Minibinder variants on a fungal J domain-containing protein

The target is a J domain-containing protein from Dikarya, the large group of fungi that includes most yeasts, moulds and mushrooms; the sequence used here may be a single domain of it. J domains are best known as partners of Hsp70 chaperones, which they engage through a conserved His-Pro-Asp motif.

Target sequence: MRSANQAAAREEDEKFALADRVDAAVSAWRDGKRDNLRALLGSLDRVLWEGSGWKKVGMHELVMANKVKVIYMRAIAKTHPDKLPQDASTEVRLIAGLVFSTLNESWDKFKAENGL

The binder is a minibinder of 68 residues, and two of its helices face the target.

Starting binder sequence: EREARRFLRRFAEKFEMFLEVMRDLAEELRRGGEDPSETREEMVELIRDWGPWFVEKFRKLARRARAQ

This is the structural model for those sequences.
Amino acid sequence: MRSANQAAAREEDEKFALADRVDAAVSAWRDGKRDNLRALLGSLDRVLWEGSGWKKVGMHELVMANKVKVIYMRAIAKTHPDKLPQDASTEVRLIAGLVFSTLNESWDKFKAENGL
Amino acid sequence: EREARRFLRRFAEKFEMFLEVMRDLAEELRRGGEDPSETREEMVELIRDWGPWFVEKFRKLARRARAQ
């Protein structure tokens, strides 16, 4: 009984520490790019986890707004909380949540700027 | 009831966007775009990524409609 409570408390402390590290990494990725969806998508490979299946997107693929929309929808599919594997780690879930939120915010601005 | 409204809103947003993207890609194929096999691959990937999710949500909506 006591060891189960200690395990739960330890897990929660580790979760908070991990959240801080993940927030710093995601913040570094999006620094100066929050309102630039093309830049976010072009650098997404730098912040996503190993095994995500995301292939780096070249700048030539991000020229046309309609292509950016396609790539955005693929990025959202990779980071959507409902679509993560059941056994995804806490780290993966934290990265996905922050990236998903960032991309959605940037998409709203991109859509307005491009008449979409 | 609040959960149902939120579900419908979130579903509609993603489905609408999915349809828009698919329509844009289909139009690209119709116009004889620069790389038709790449465009077809993009369409297949989107269906693979999103199709099962939409099917699950449609089933949920159908169950709720019948329960009324």

The site lies mostly on target helices. Its middle is largely nonpolar, with Val70, Met73, Ile76 and Ala77, and Tyr72 and Trp107 add aromatic surface. Around this sit basic residues (Lys67, Lys69, Arg74, Lys83, Lys111) and two acidic ones, Asp82 and Asp108. His80 lies in a loop. In the starting design, binder helix 1 lays Met17, Phe18, Val21 and Leu25 on the nonpolar middle, while Asp24 and Glu28 pair with Lys69 and Lys67. Helix 2 adds Leu46, Trp50 and Trp53, along with Glu42 and Lys57, which pair with Lys67 and Asp82.

Everything below, structures and outcomes alike, comes from computer modelling; nothing has been measured. Each variant is compared with the reference, meaning the best design so far, which at first is the starting design.

The first variant carries M17A, in the middle of helix 1. The modelled interface stays about the same, so the reference is unchanged. Met17 lies against target Tyr72, Met73 and Trp107, whereas the small Ala17 reaches only Trp107. That loss alone would suggest a weaker result. A new hydrogen bond from binder Lys14 to Tyr72 may offset it, though the contacts do not settle the matter.

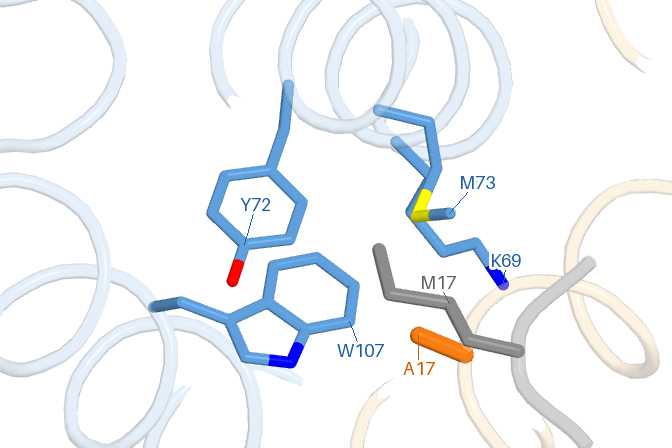
Close-up of M17A with target residues Lys69, Tyr72, Met73 and Trp107; the old side chain is gray, the new one orange and the target blue. Dashes in these pictures mark polar contacts in a single prediction; a bond that most other predictions lack is treated as absent in the text.

The next variant has F18I, one position along the same helix. It comes out behind in the prediction, and the reference stays as it is. Phe18 rests on target Met73. With Ile18 the model no longer places the binder with confidence, so the new contacts cannot be read. Isoleucine is still nonpolar but lacks the aromatic ring, and losing that broad, flat surface next to Met73 is a likely reason.

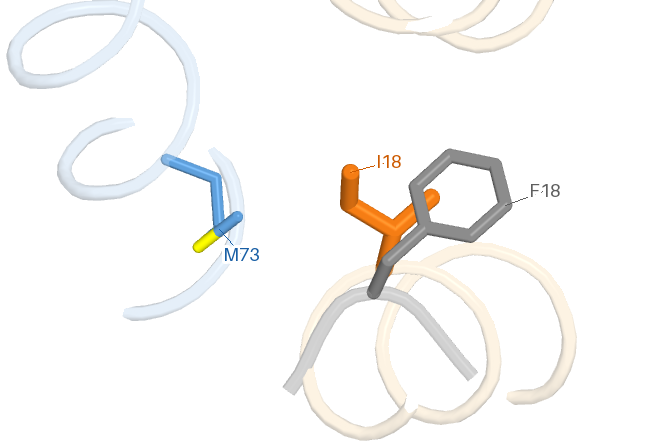
Close-up of F18I with target residue Met73.

Another variant combines F18S + E20G + E42S, two mutations on helix 1 and one on helix 2. It is predicted to impair binding by a large margin, and the reference is kept. In the reference Phe18 covers Met73, Glu20 only grazes Lys69, and Glu42 forms a salt bridge with Lys67. The variant has no reliably modelled pose. Together the mutations remove an aromatic side chain and two negative charges facing a basic rim, which probably hurts, but the share of each is unknown.

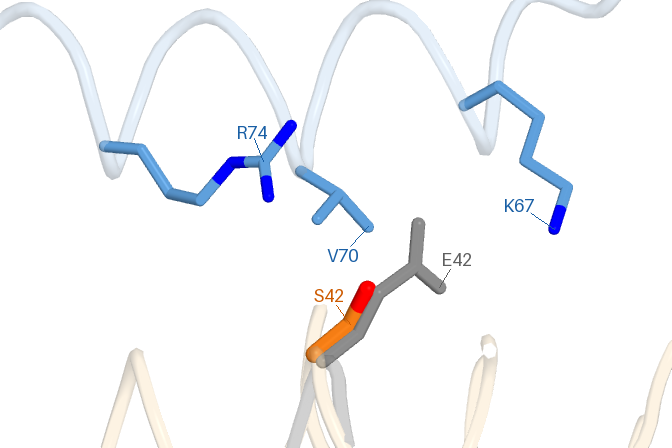
Close-up of E42S with target residues Lys67, Val70 and Arg74.

Position 17 comes up again with M17L. The modelled interface improves, and this variant becomes the reference. Leu17 keeps the contacts Met17 makes with Tyr72, Met73 and Trp107 and adds one with the Lys69 side chain. On helix 2, Trp50 now also touches Lys83. Leucine is nonpolar like methionine but branched and less flexible, which may suit this pocket.

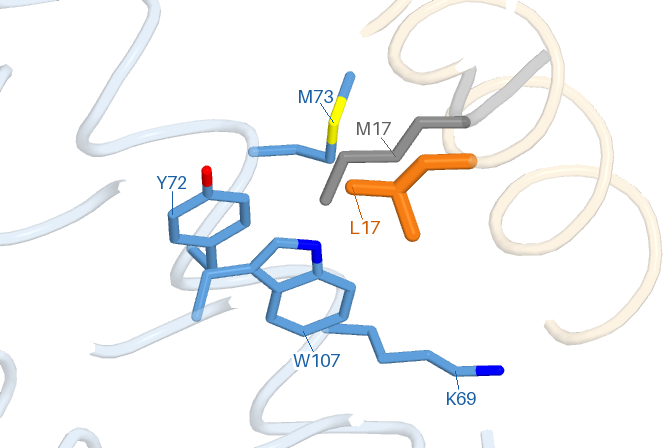
Close-up of M17L with target residues Lys69, Tyr72, Met73 and Trp107.

A triple variant, K14L + V21I + L25N, changes three helix 1 positions. It comes out far ahead in the prediction and is the new reference. Lys14 touches Ile76, while Leu14 lies on Met73. Val21 sits on Lys69 and Val70, and the larger Ile21 reaches Met73 as well. Leu25 gives up its contact with Val70, and Asn25 has no lasting contact with the target. Elsewhere, Arg10 pairs with Asp108 and Glu38 with Lys67, while Trp53 loses its hydrogen bond to Asp82. The added nonpolar cover on Met73 plausibly helps, but the three mutations are not separated here.

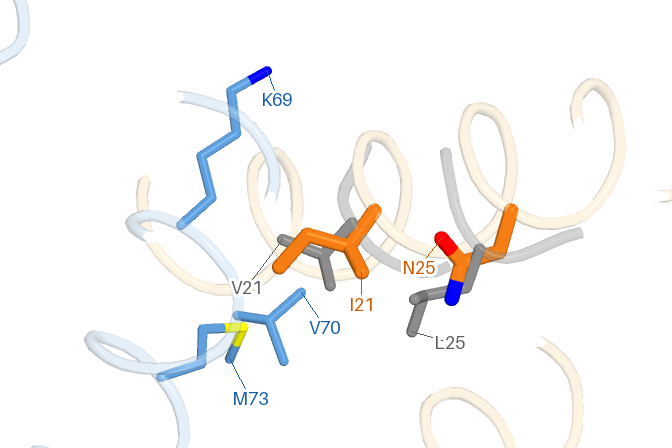
Close-up of V21I and L25N with target residues Lys69, Val70 and Met73.

The variant D24E lengthens an acidic side chain on helix 1. The prediction barely moves, so the reference stands. Asp24 and Glu24 both form a salt bridge with Lys69, and the matching charge probably explains the similar result. The Glu38 pairing with Lys67 disappears in this model, without a clear cost.

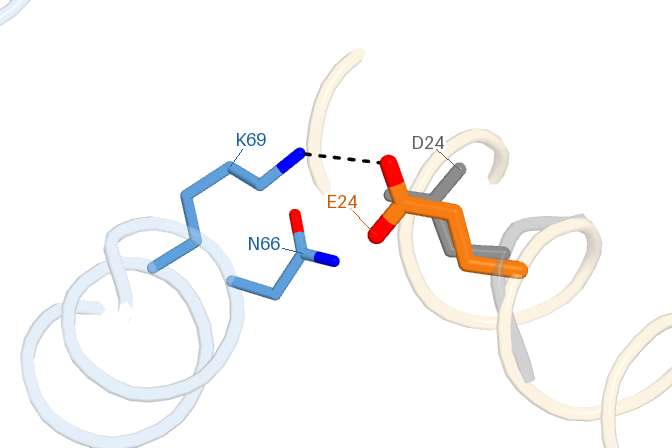
Close-up of D24E with target residues Asn66 and Lys69.

L17Q puts a polar side chain at position 17. The modelled interface deteriorates, and the reference is not replaced. Leu17 touches Lys69, Tyr72, Met73 and Trp107; Gln17 keeps only Met73 and Trp107. Contacts at Arg10, Phe18 and Glu20 are lost as well. A polar amide is likely a poor match for a mostly nonpolar, aromatic surface.

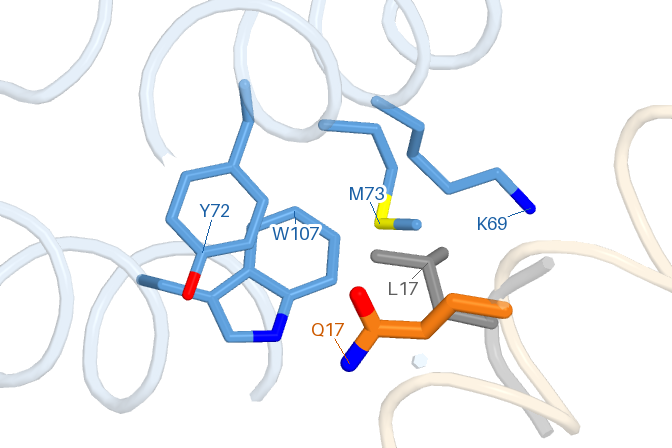
Close-up of L17Q with target residues Lys69, Tyr72, Met73 and Trp107.

The variant R10L + L17S + I21V alters three positions on helix 1. It is predicted to impair binding severely, and the reference carries on. Before the change, Arg10 pairs with Asp108, Leu17 covers the Tyr72, Met73 and Trp107 area, and Ile21 packs against Lys69, Val70 and Met73. Afterwards the binder's placement is too uncertain for contacts to be read. Trading leucine for small, polar serine probably contributes, though the set does not show how much.

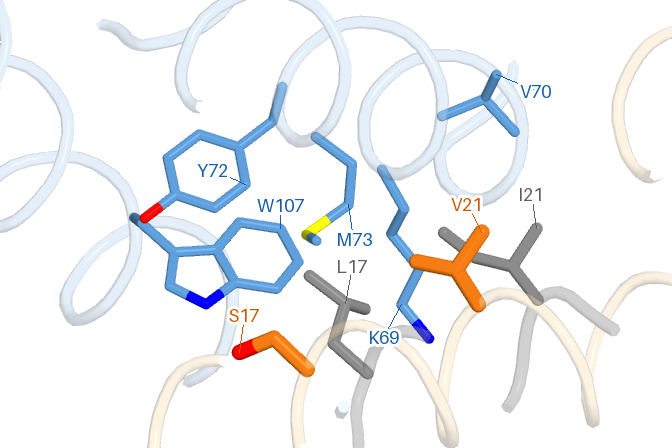
Close-up of L17S and I21V with target residues Lys69, Val70, Tyr72, Met73 and Trp107.

Next is R10N + L14F + E20D, again all on helix 1. This variant falls far behind in the prediction, leaving the reference in place. Asn10 has no stable contact where Arg10 paired with Asp108. Phe14 leaves Met73 for Ile76, His80 and Phe100. Asp20 keeps the salt bridge of Glu20 with Lys69 but not its packing there. On helix 2, Trp53 loses contacts with His80 and Asp82, and Glu38 loses Lys67. The bulk of Phe14 may disturb the fit, but the three mutations cannot be told apart.

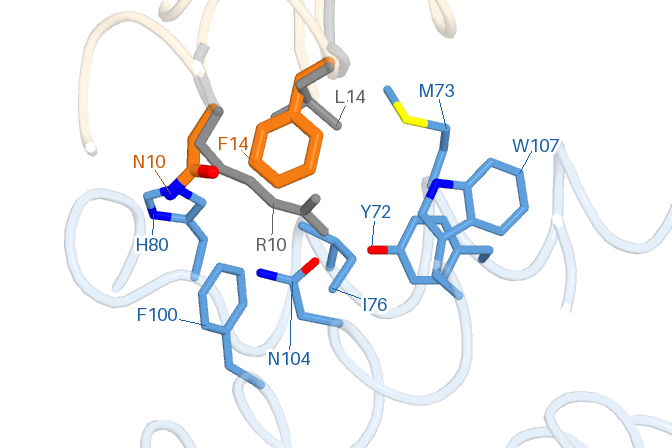
Close-up of L14F and R10N with target residues Tyr72, Met73, Ile76, His80, Phe100, Asn104 and Trp107.

W53F exchanges one aromatic side chain for a smaller one on helix 2. The modelled interface holds about level, and the reference does not change. Trp53 touches His80, Asp82 and Lys83; Phe53 keeps His80 and Lys83. The Glu38 salt bridge with Lys67 is also absent. A retained aromatic ring seems to be enough here.

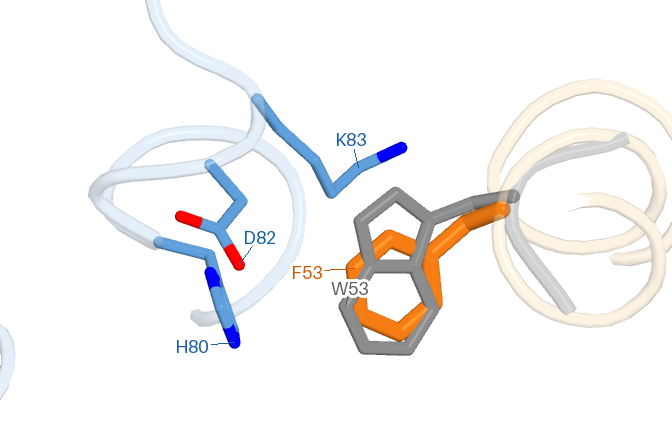
Close-up of W53F with target residues His80, Asp82 and Lys83.

L46F enlarges a nonpolar side chain on helix 2. The modelled interface deteriorates sharply, and the reference is retained. Leu46 and Phe46 both contact Met73, so the local contact does not explain the result. The binder as a whole shifts, however: Arg10 swaps Asp108 for Asp82 and also touches His80 and Pro81, while Glu42 loses its salt bridge with Lys67. The larger ring probably does not fit without moving the binder.

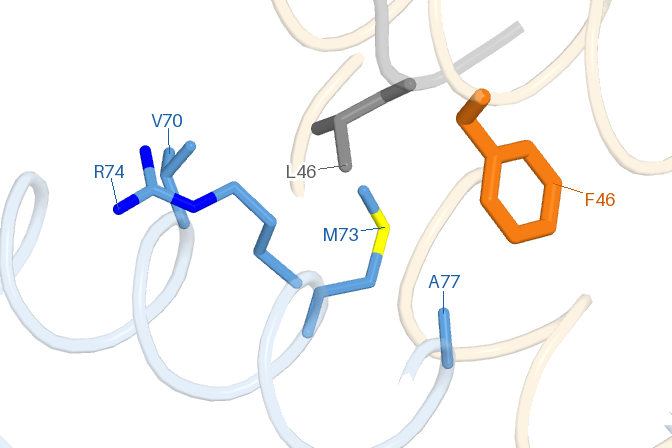
Close-up of L46F with target residues Val70, Met73, Arg74 and Ala77.

I21V trims one carbon from a helix 1 side chain. It comes out behind in the prediction, so the reference remains. Ile21 packs on Lys69, Val70 and Met73, whereas Val21 reaches only Lys69. Trp53 also loses its contact with Lys83. The smaller side chain likely leaves the nonpolar patch less well covered.

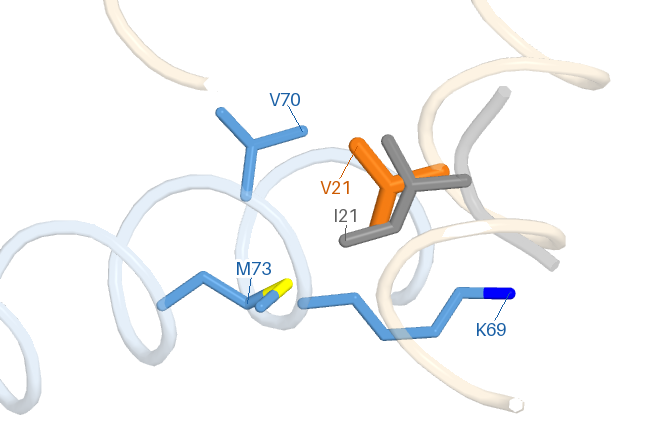
Close-up of I21V with target residues Lys69, Val70 and Met73.

The variant E20D + V44A + D49L spans both helices. It is predicted to improve binding, and it takes over as the reference. Asp20 keeps the salt bridge with Lys69 but loses the packing. Position 44 has no lasting target contact before or after. Asp49 touches Ala77, and Leu49 covers Arg74 too; the hydrogen bond from the residue 49 backbone to Lys83 persists. Glu45 now packs on Arg74, and Trp53 hydrogen-bonds to Asp82. Nonpolar Leu49 beside Ala77 is a plausible source of the gain, though the mutations are not tested singly.

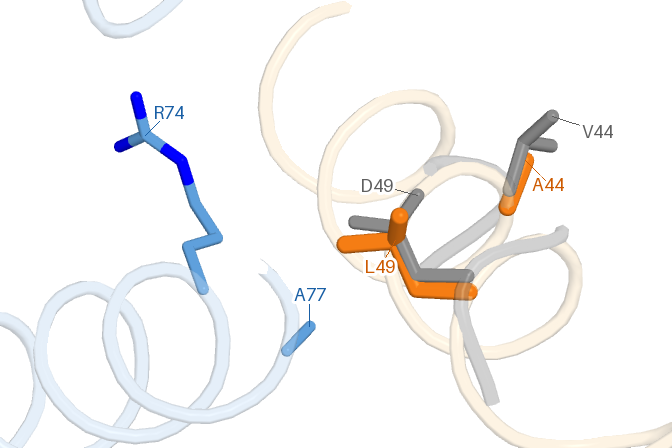
Close-up of D49L and V44A with target residues Arg74 and Ala77.

R10L + E13I + D24A replaces three charged residues on helix 1 with nonpolar ones. The modelled interface gets worse, and the reference is kept. Arg10 has no lasting contact in the current reference, and Leu10 only brushes Asn104. Glu13 sits near Asp108, a like charge; Ile13 removes that clash but gains only slight contact with Trp107, Asp108 and Lys111. Asp24 gives up its salt bridge with Lys69, and Leu14 loses Met73. Losing the charge pair at Lys69 may matter, but it is not isolated.

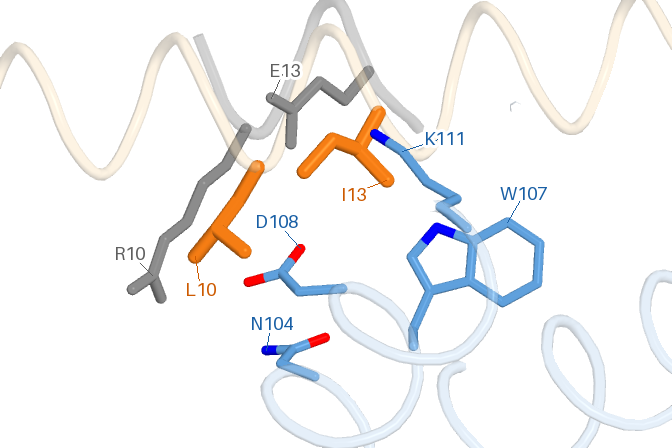
Close-up of E13I and R10L with target residues Asn104, Trp107, Asp108 and Lys111.

D24P + L49I + W50F touches both helices. This variant is predicted to impair binding badly, and the reference holds. Pro24 has no salt bridge with Lys69. Ile49 keeps Ala77 and the backbone hydrogen bond to Lys83 but loses Arg74. Phe50 still packs on Met73 and Ala77, but it loses Ile76, Lys83 and the side-chain hydrogen bond that Trp50 makes to the backbone of Met73. Proline commonly disrupts helices, which could account for much of the drop, but the other two mutations may contribute.

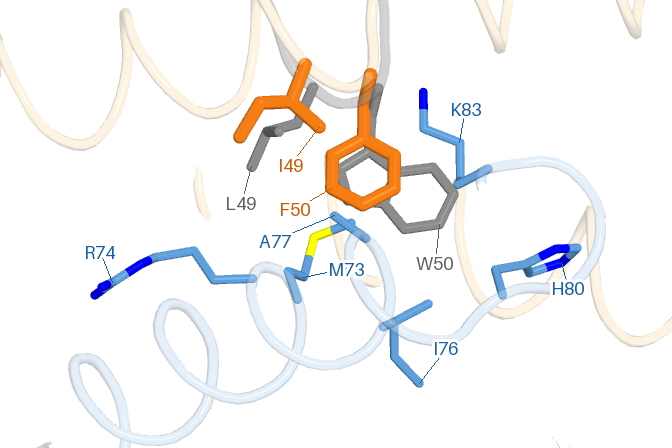
Close-up of W50F and L49I with target residues Met73, Arg74, Ile76, Ala77, His80 and Lys83.

D24E + L46A + L49N combines one helix 1 mutation with two on helix 2. It comes out behind in the prediction, so the reference stays. Glu24 has no lasting contact in this model. Ala46 loses the packing of Leu46 on Val70. Asn49 gives up Arg74 and Ala77, keeps the backbone hydrogen bond to Lys83 and adds a side-chain one. Ile21, Glu42 and Glu45 also lose packing. The loss of nonpolar surface at 46 and 49 is a likely cause, with neither position singled out.

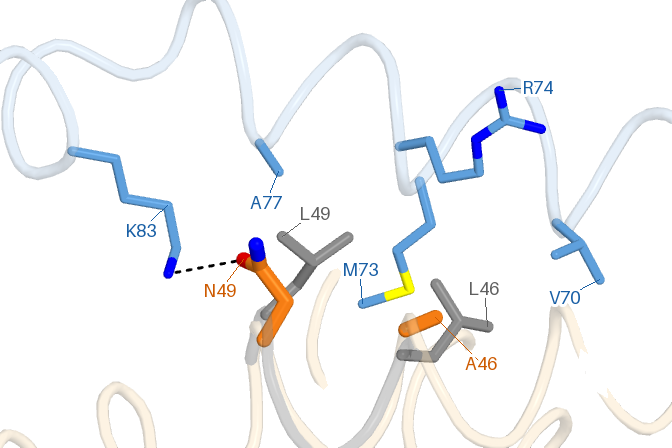
Close-up of L49N and L46A with target residues Val70, Met73, Arg74, Ala77 and Lys83.

The overall best is therefore the variant that brought in E20D + V44A + D49L on top of M17L and K14L + V21I + L25N. It is predicted to be far better than the starting design, with a confidently modelled interface.

Final binder sequence: EREARRFLRRFAELFELFLDIMRDNAEELRRGGEDPSETREEMAELIRLWGPWFVEKFRKLARRARAQ

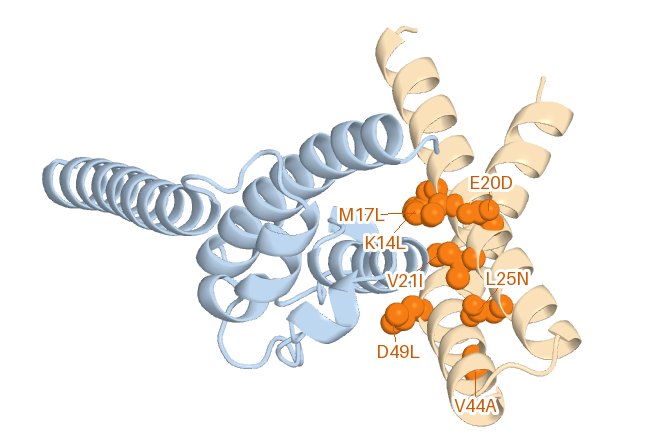
The whole final complex, with the target pale blue, the binder pale orange, and the side chains that differ from the start as orange spheres.

What this target wants, as far as the predictions go, is a nonpolar core with acidic residues around it. On helix 1, position 17 favors leucine against Tyr72, Met73 and Trp107; alanine merely matches the original methionine, and glutamine does worse. Position 18 favors phenylalanine over isoleucine on Met73, and position 21 favors isoleucine over valine. Leu14 belongs to a strongly improved set, so its own value is likely but unproven.

On helix 2, position 46 wants leucine: phenylalanine is far worse alone, and alanine appears in a weaker set. Leu49 and Trp50 look valuable beside Ala77 and Met73, though the evidence comes only from combined mutations. Position 53 tolerates either tryptophan or phenylalanine.

The basic rim suits acidic partners: Asp20 and Asp24 for Lys69, Glu42 for Lys67, and Glu45 for Arg74. At position 24 aspartate and glutamate score alike when swapped alone, while alanine and proline occur only in losing sets. Lys57 pairs with Asp82 but is never varied.

The predictions advise against polar side chains facing the nonpolar middle, extra bulk at position 46, and trimming Ile21. Removing acids from the rim, or placing proline within helix 1, also looks risky, with the doubt that attaches to mutations tested together.